# Shaping a minibinder against a hemerythrin family protein

The binder covers a patch of a hemerythrin family protein where helices meet a loop. The helices present both hydrophobic and polar side chains, while the loop is largely polar.

Target sequence: MQIKHISSSSKKTEFIEWDPKFKIGIPIIDKQHEHLVSLCNDFYQSLLKNNDTWNYKTLVKQTMEKCLEYAGTHFREEERLMLASHFSGYKQHKASHDAFTEKCEITYVRIENLPIAEALKFAHFLRDWIQTHIAHEDRLYLPTLLEFLKKNQSKPNGQQS

Starting minibinder, 63 residues: SLAEKKRLYKKYSEQYAKFLGIYLFLKNNPDSIKDQDFRKDYKLLASNKASYYKRKIEELEAQ

Structure prediction before any mutation:
């Protein structure tokens, strides 16, 4: 099967390339990971675009805010699933989420006055954290969560005993 | 107004020189930053900013 129209042309640089290894096989989580990657790429692009001082600062702040808000939503969903499935590594996984959130909050209060080189370093931090955390730490809860979800996919009616 | 055009020309020229200087420094000093992935990205960002301000200057000159 060859075809594909592989457009090896025109594709410019993606700051974070979506990689099949990021998928863990749980649709709601995989969609959230893809969206988080997209929001991080938007933040990176805001650093490259719009160079008027007024508009630039606003766009950078807005894209970062969207990324941080969504990360919080995503972390809460993961933590709920880890608790519901009784994942033994919950405390350590939540500590990783909390450390990331704290770093982002500290940076966010400075973002409008952050030198461009430091803002770019922060974008690189986001990329590296997302790639490593998703590819490594999220796989630790997967066996426990998959077993929990398998049990809860069956309709409970009609089968009590 | 002419005063506003002179102010903008000065502003854009200063920004152009700043980002062009950053670009040339990073290009000519590849070991100045240990993280090469970051250095290449910072060089790209400086190039984009310099190109933007060069375009703004050209727009003022075409008026």
């Amino acid at each position: 099967m060859q075809i594909k129209h592989i457009s090896s042309s025109s594709k410019k640089t993606e700051f974070i390339e979506w990689d099949p290894k990021f998928k863990i096989g749980i649709p709601i989580i995989d969609k959230q990971h893809e969206h988080l990657v997209s929001l991080c790429n938007d933040f990176y692009q805001s650093l490259l675009k719009n160079n008027d001082t007024w508009n630039y600062k606003t766009l950078v702040k807005q894209t970062m805010e969207k990324c941080l808000e969504y990360a919080g939503t995503h972390f809460r969903e993961e933590e709920r699933l880890m608790l519901a499935s009784h994942f033994s590594g919950y405390k350590q996984h939540k500590a990783s989420h909390d450390a990331f959130t704290e770093k982002c909050e500290i940076t966010y209060v400075r973002i409008e006055n952050l030198p461009i080189a430091e803002a770019l370093k922060f974008a690189h931090f986001l990329r590296d954290w997302i790639q490593t955390h998703i590819a490594h730490e999220d796989r630790l809860y997967l066996p426990t969560l998959l077993e929990f979800l398998k049990k809860n996919q069956s309709k409970p009616n009609g089968q009590q005993s | 107004s002419l005063a506003e055009k002179k102010r903008l020309y000065k502003k854009y020229s200063e920004q152009y020189a700043k980002f062009l200087g950053i670009y040339l420094f990073l290009k000519n000093n590849p070991d100045s930053i240990k993280d090469q992935d970051f250095r290449k990205d910072y060089k790209l960002l400086a190039s984009n900013k310099a190109s933007y301000y060069k375009r703004k200057i050209e727009e003022l000159e075409a008026q």

All structures and outcomes here come from computational prediction, not experiment. Each variant is built on the best design so far, called the current lead.

## 1. L45Y

What does L45Y do in the binder's second helix? It ranks far worse. The original leucine nestles against target L47, L48, I116 and L120, whereas the tyrosine variant cannot be placed reliably. A larger, hydroxyl-bearing ring probably fits this hydrophobic patch poorly.

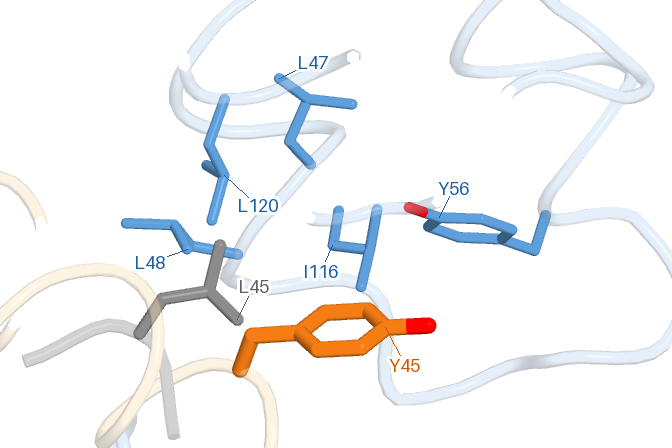
L45Y near target L47, L48, I116 and L120, with the old side chain gray, the new one orange and target residues blue. Only one of the repeated predictions is pictured each time, with dashes for its possible hydrogen bonds; the text counts only contacts that most of the models share.

## 2. D41H and Y53R

How do D41H and Y53R fare together? Predicted binding is greatly reduced. Binder D41 hydrogen-bonds to target Y44 and H124, and binder Y53 rests against target N51. With both replaced, no dependable complex emerges. Losing the carboxylate may matter, but neither edit is tested alone.

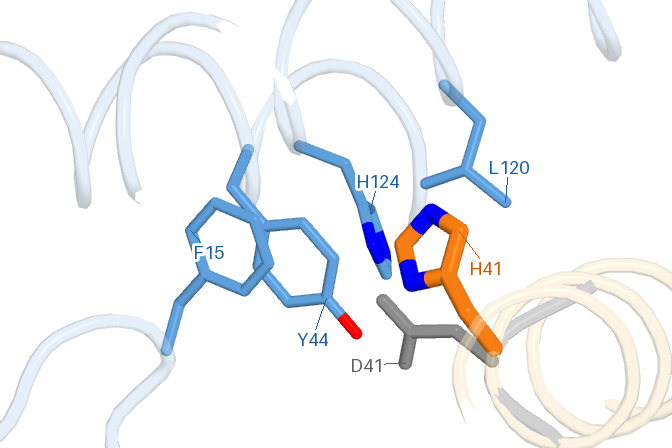
D41H overlaid on the earlier pose, near target Y44, L120 and H124.

## 3. F38M, D41Y and L45W

What follows from F38M, D41Y and L45W? The variant ranks far worse, and its placement is uncertain. In the current lead, F38 lies against target L120, K121 and H124. The edits remove that ring and put bulky aromatics at binder positions 41 and 45, possibly crowding the interface.

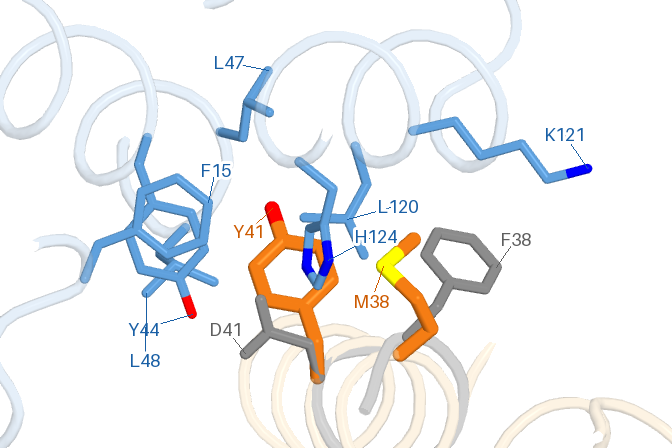
D41Y and F38M overlaid on the earlier pose, near target Y44, L120, K121 and H124.

## 4. D37M, F38G and N48Y

And D37M, F38G and N48Y? They are predicted to weaken binding sharply, leaving no trustworthy arrangement. Methionine cannot replace binder D37's salt bridge to target R127, while glycine removes the phenyl ring and tends to destabilize helices. Binder N48 only grazes target L48. Any of these edits could contribute.

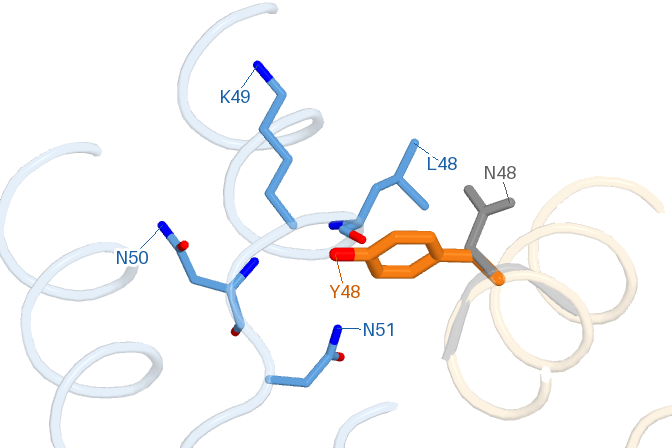
N48Y overlaid on the earlier pose, near target L48, K49, N50 and N51.

## 5. L45A

What happens when L45A shortens the side chain? The design ranks worse. Alanine scarcely reaches target L48, I116 and L120. Elsewhere, binder Y42 gains packing against target I116, and binder K49 loses packing against target N51. Alongside the tyrosine result, this suggests leucine's size suits the patch.

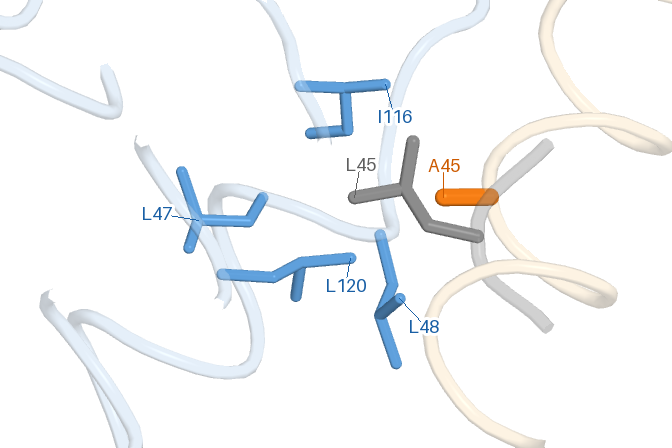
L45A beside target L47, L48, I116 and L120.

## 6. F38N

How does F38N perform alone? Predicted binding falls steeply, and the binder has no reliable position. A small polar amide probably cannot reproduce phenylalanine's broad contact with target L120, K121 and H124. The starting design remains the current lead.

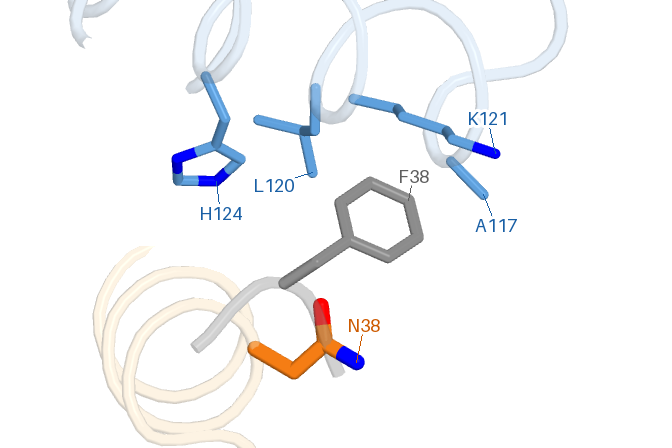
F38N beside target L120, K121 and H124.

## 7. K6E and Y42L

Where does pairing K6E with Y42L take the design? It ranks better, and both edits carry forward. Leucine meets target A117 and L120 just as tyrosine does, offering an aliphatic surface to aliphatic neighbors. Binder position 6, in the first helix, has no persistent target contact with either charge.

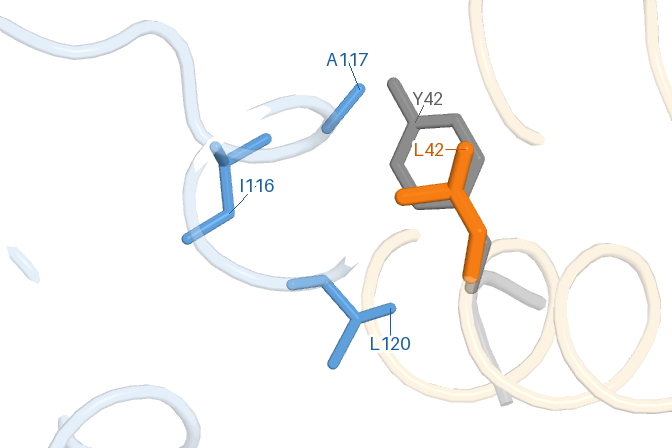
Y42L beside target I116, A117 and L120.

## 8. L42Y

What if L42Y restores tyrosine while binder E6 stays? This variant ranks worse, so leucine is preferred in this background. Both side chains touch target A117 and L120, so the contacts leave the preference unexplained.

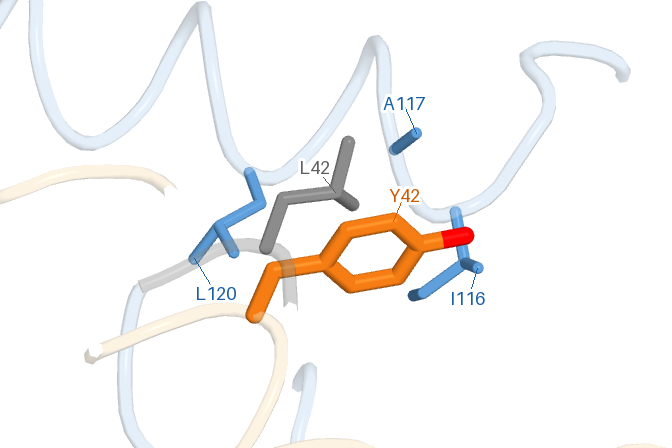
L42Y beside target I116, A117 and L120.

## 9. L45K and Y53N

What comes of L45K with Y53N? Predicted binding is much reduced, with no credible complex. The current lead's L45 touches target L48, I116 and L120, where burying a charge would probably be costly. Its Y53 now lies against target D52 and hydrogen-bonds to that residue's backbone, which the shorter asparagine may not reach.

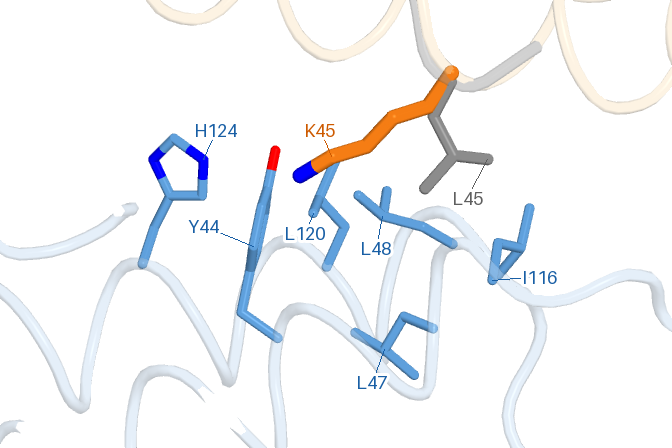
L45K overlaid on the earlier pose, near target L48, I116 and L120.

## 10. K34D, K49Q and S51K

How does the binder respond to K34D, K49Q and S51K? It ranks far worse. Binder K49 hydrogen-bonds to target N51 and the backbone of target L47 and K49, and leans on target I116. Glutamine instead bonds to target N50, and the binder shifts. Binder positions 34 and 51 make no lasting contact before or after, so K49Q is the likeliest cause, though unproven.

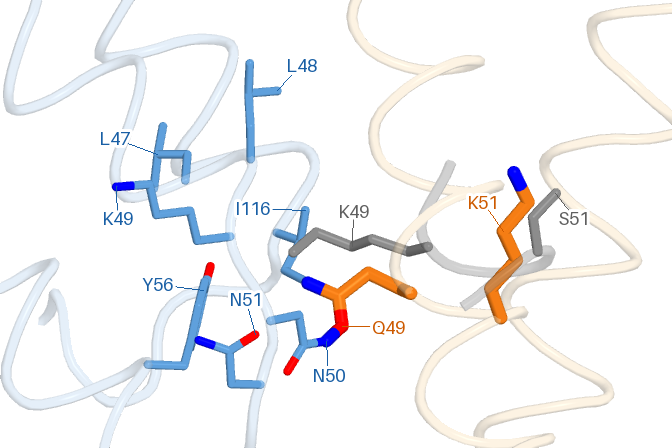
K49Q and S51K near target L47, K49, N50 and N51.

## 11. K49H and Y52M

What about K49H with Y52M? The pair is predicted to weaken binding. Histidine keeps only the target L47 backbone bond from lysine's network, and touches target N50. Methionine retains tyrosine's contact with target N50 but loses its packing and hydrogen bond with target D52. The binder moves, bringing its L44 against target L48, apparently without making up the loss.

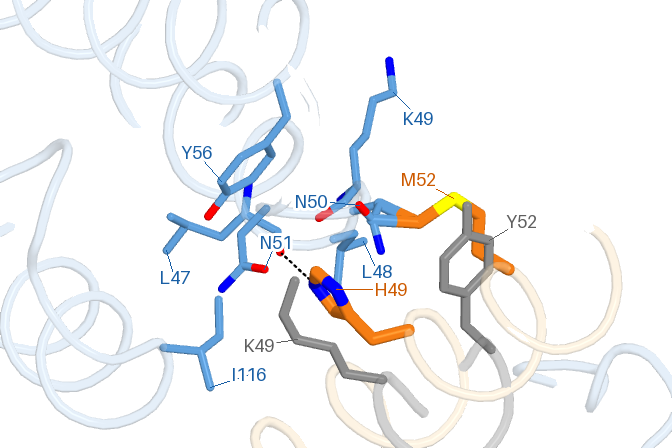
K49H and Y52M near target L47, N50 and N51.

## 12. Y52R

How does Y52R compare with the current lead? It ranks far worse. Arginine still touches target N50 but loses the contacts with target D52, despite their opposite charges. The binder repositions, and its K56 meets that aspartate instead. Tyrosine's ring and hydroxyl seem to suit this loop better than a flexible chain.

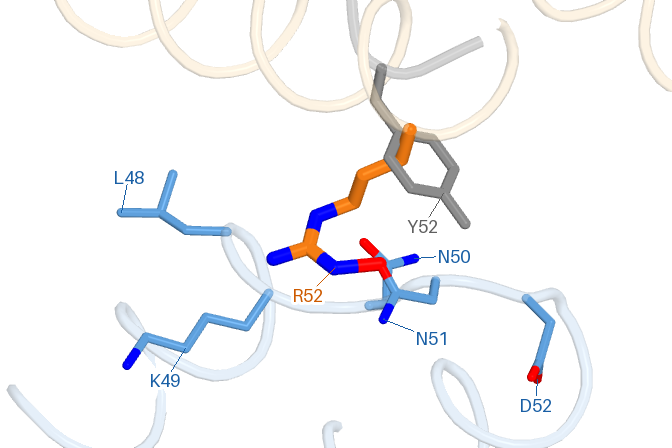
Y52R beside target N50, N51 and D52.

## 13. K11Y, L42Y and K49R

What do K11Y, L42Y and K49R do together? Predicted binding is improved, and this variant becomes the current lead. Arginine keeps the backbone bonds to target L47 and K49 and the contact with target I116. It rests against target N51 in place of bonding to it, and adds a hydrogen bond to target Y56, plausibly helped by its broad guanidinium group.

Binder Y11 settles against target D52, which lysine only brushes, and binder Y42 keeps the contacts with target A117 and L120. Binder Q15 and Y53 gain hydrogen bonds to target N51, while binder L45 loses contact with target L120. Since L42Y alone ranks worse, the gain probably comes from K11Y, K49R or both.

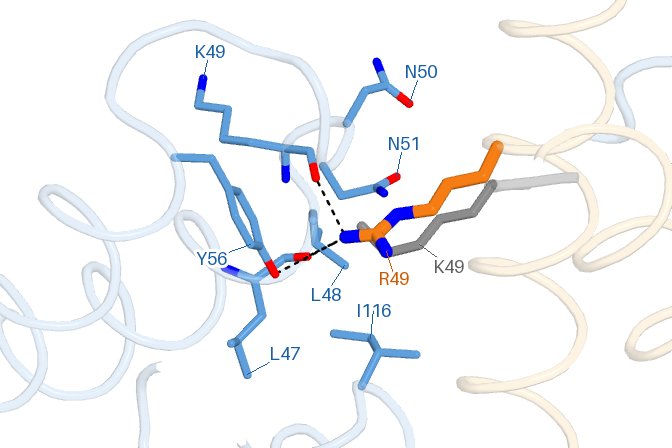
K49R near target L47, K49, N51, Y56 and I116.

## 14. Y42Q

What is the effect of Y42Q? The variant ranks far worse and cannot be positioned with confidence. Tyrosine and leucine both offer a hydrophobic surface to target A117 and L120, and glutamine is probably too polar to do the same.

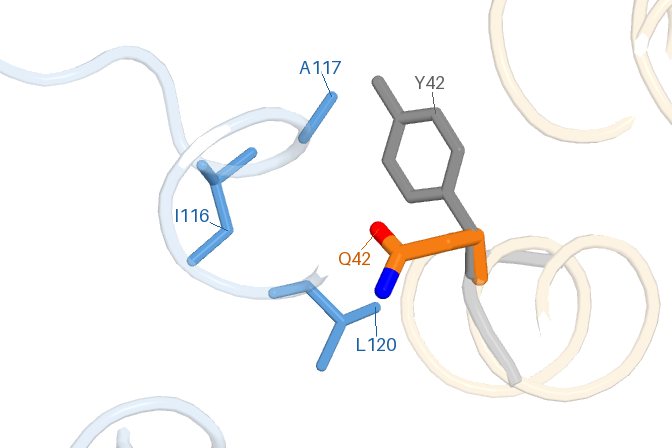
Y42Q overlaid on the earlier pose, near target I116, A117 and L120.

## 15. L44Y, A50S and R55K

How do L44Y, A50S and R55K fare? Predicted binding is essentially unchanged, and the edits are not kept. None of the original residues contacts the target consistently. The new tyrosine reaches target K11 with no evident net benefit, while the other positions stay out of the interface.

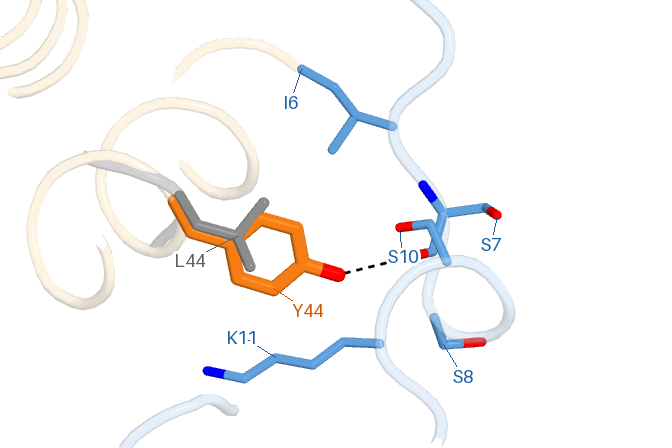
L44Y near target S10 and K11.

## 16. R49L

What does R49L bring? A large drop in predicted binding. Leucine's side chain cannot donate arginine's hydrogen bonds, and it lies against target N50 as the binder shifts. Binder Q15 loses its bond to target N51, and binder Y52 loses its packing with target N50 and its bond to target D52. Arginine appears to hold its neighbors in register.

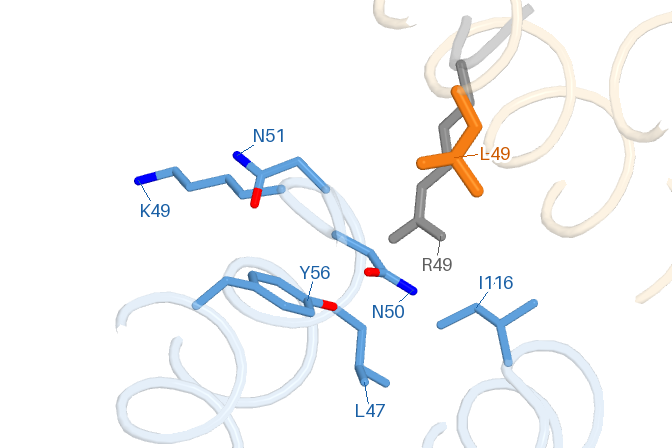
R49L near target L47, N50, N51 and Y56.

## 17. K40E

What happens when K40E reverses a charge on the second helix? The variant ranks better and becomes the current lead. Neither side chain has a stable target contact, so contacts do not explain the gain. Longer-range electrostatics is one possibility.

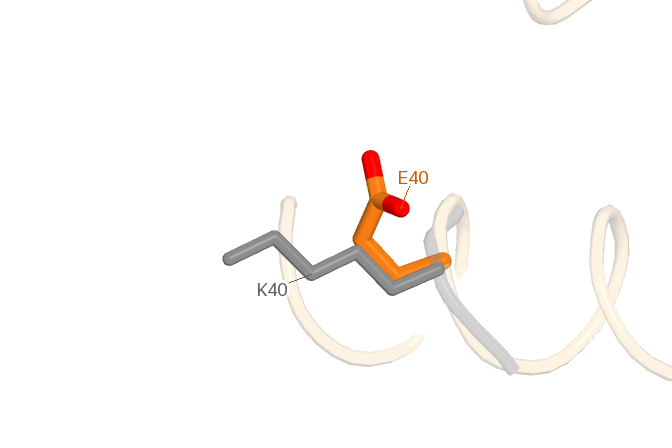
K40E, with no target residue close enough to draw.

## What this target wants from a binder

Variant 17 is the overall best, ranking far better than the start with a confidently predicted interface. It carries K6E, K11Y, K40E and K49R.

Final sequence: SLAEKERLYKYYSEQYAKFLGIYLFLKNNPDSIKDQDFREDYKLLASNRASYYKRKIEELEAQ

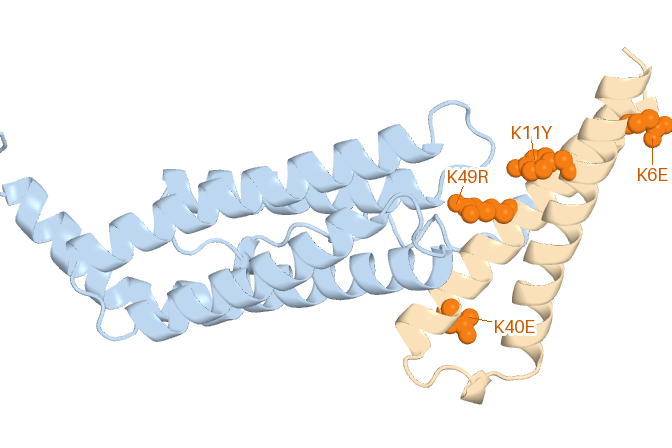
The final complex, with the target pale blue, the binder pale orange and side chains that differ from the start as orange spheres.

The predictions favor a hydrophobic stripe along the binder's second helix. It comprises phenylalanine at 38 against target L120, K121 and H124, leucine or tyrosine at 42 against target A117 and L120, and leucine at 45 against target L48 and I116. Beside it, binder D37 pairs with target R127, and binder D41 bonds to target Y44 and H124, although neither aspartate is tested alone.

At the target's loop, they favor a long, positively charged hydrogen-bond donor at binder position 49, either arginine or lysine, and tyrosine at 52. Binder Q15, F19 and Y53 add contacts with target N51.

The predictions argue against polar amides at binder positions 38 and 42, much larger or smaller side chains at 45, shorter ones at 49, and arginine at 52.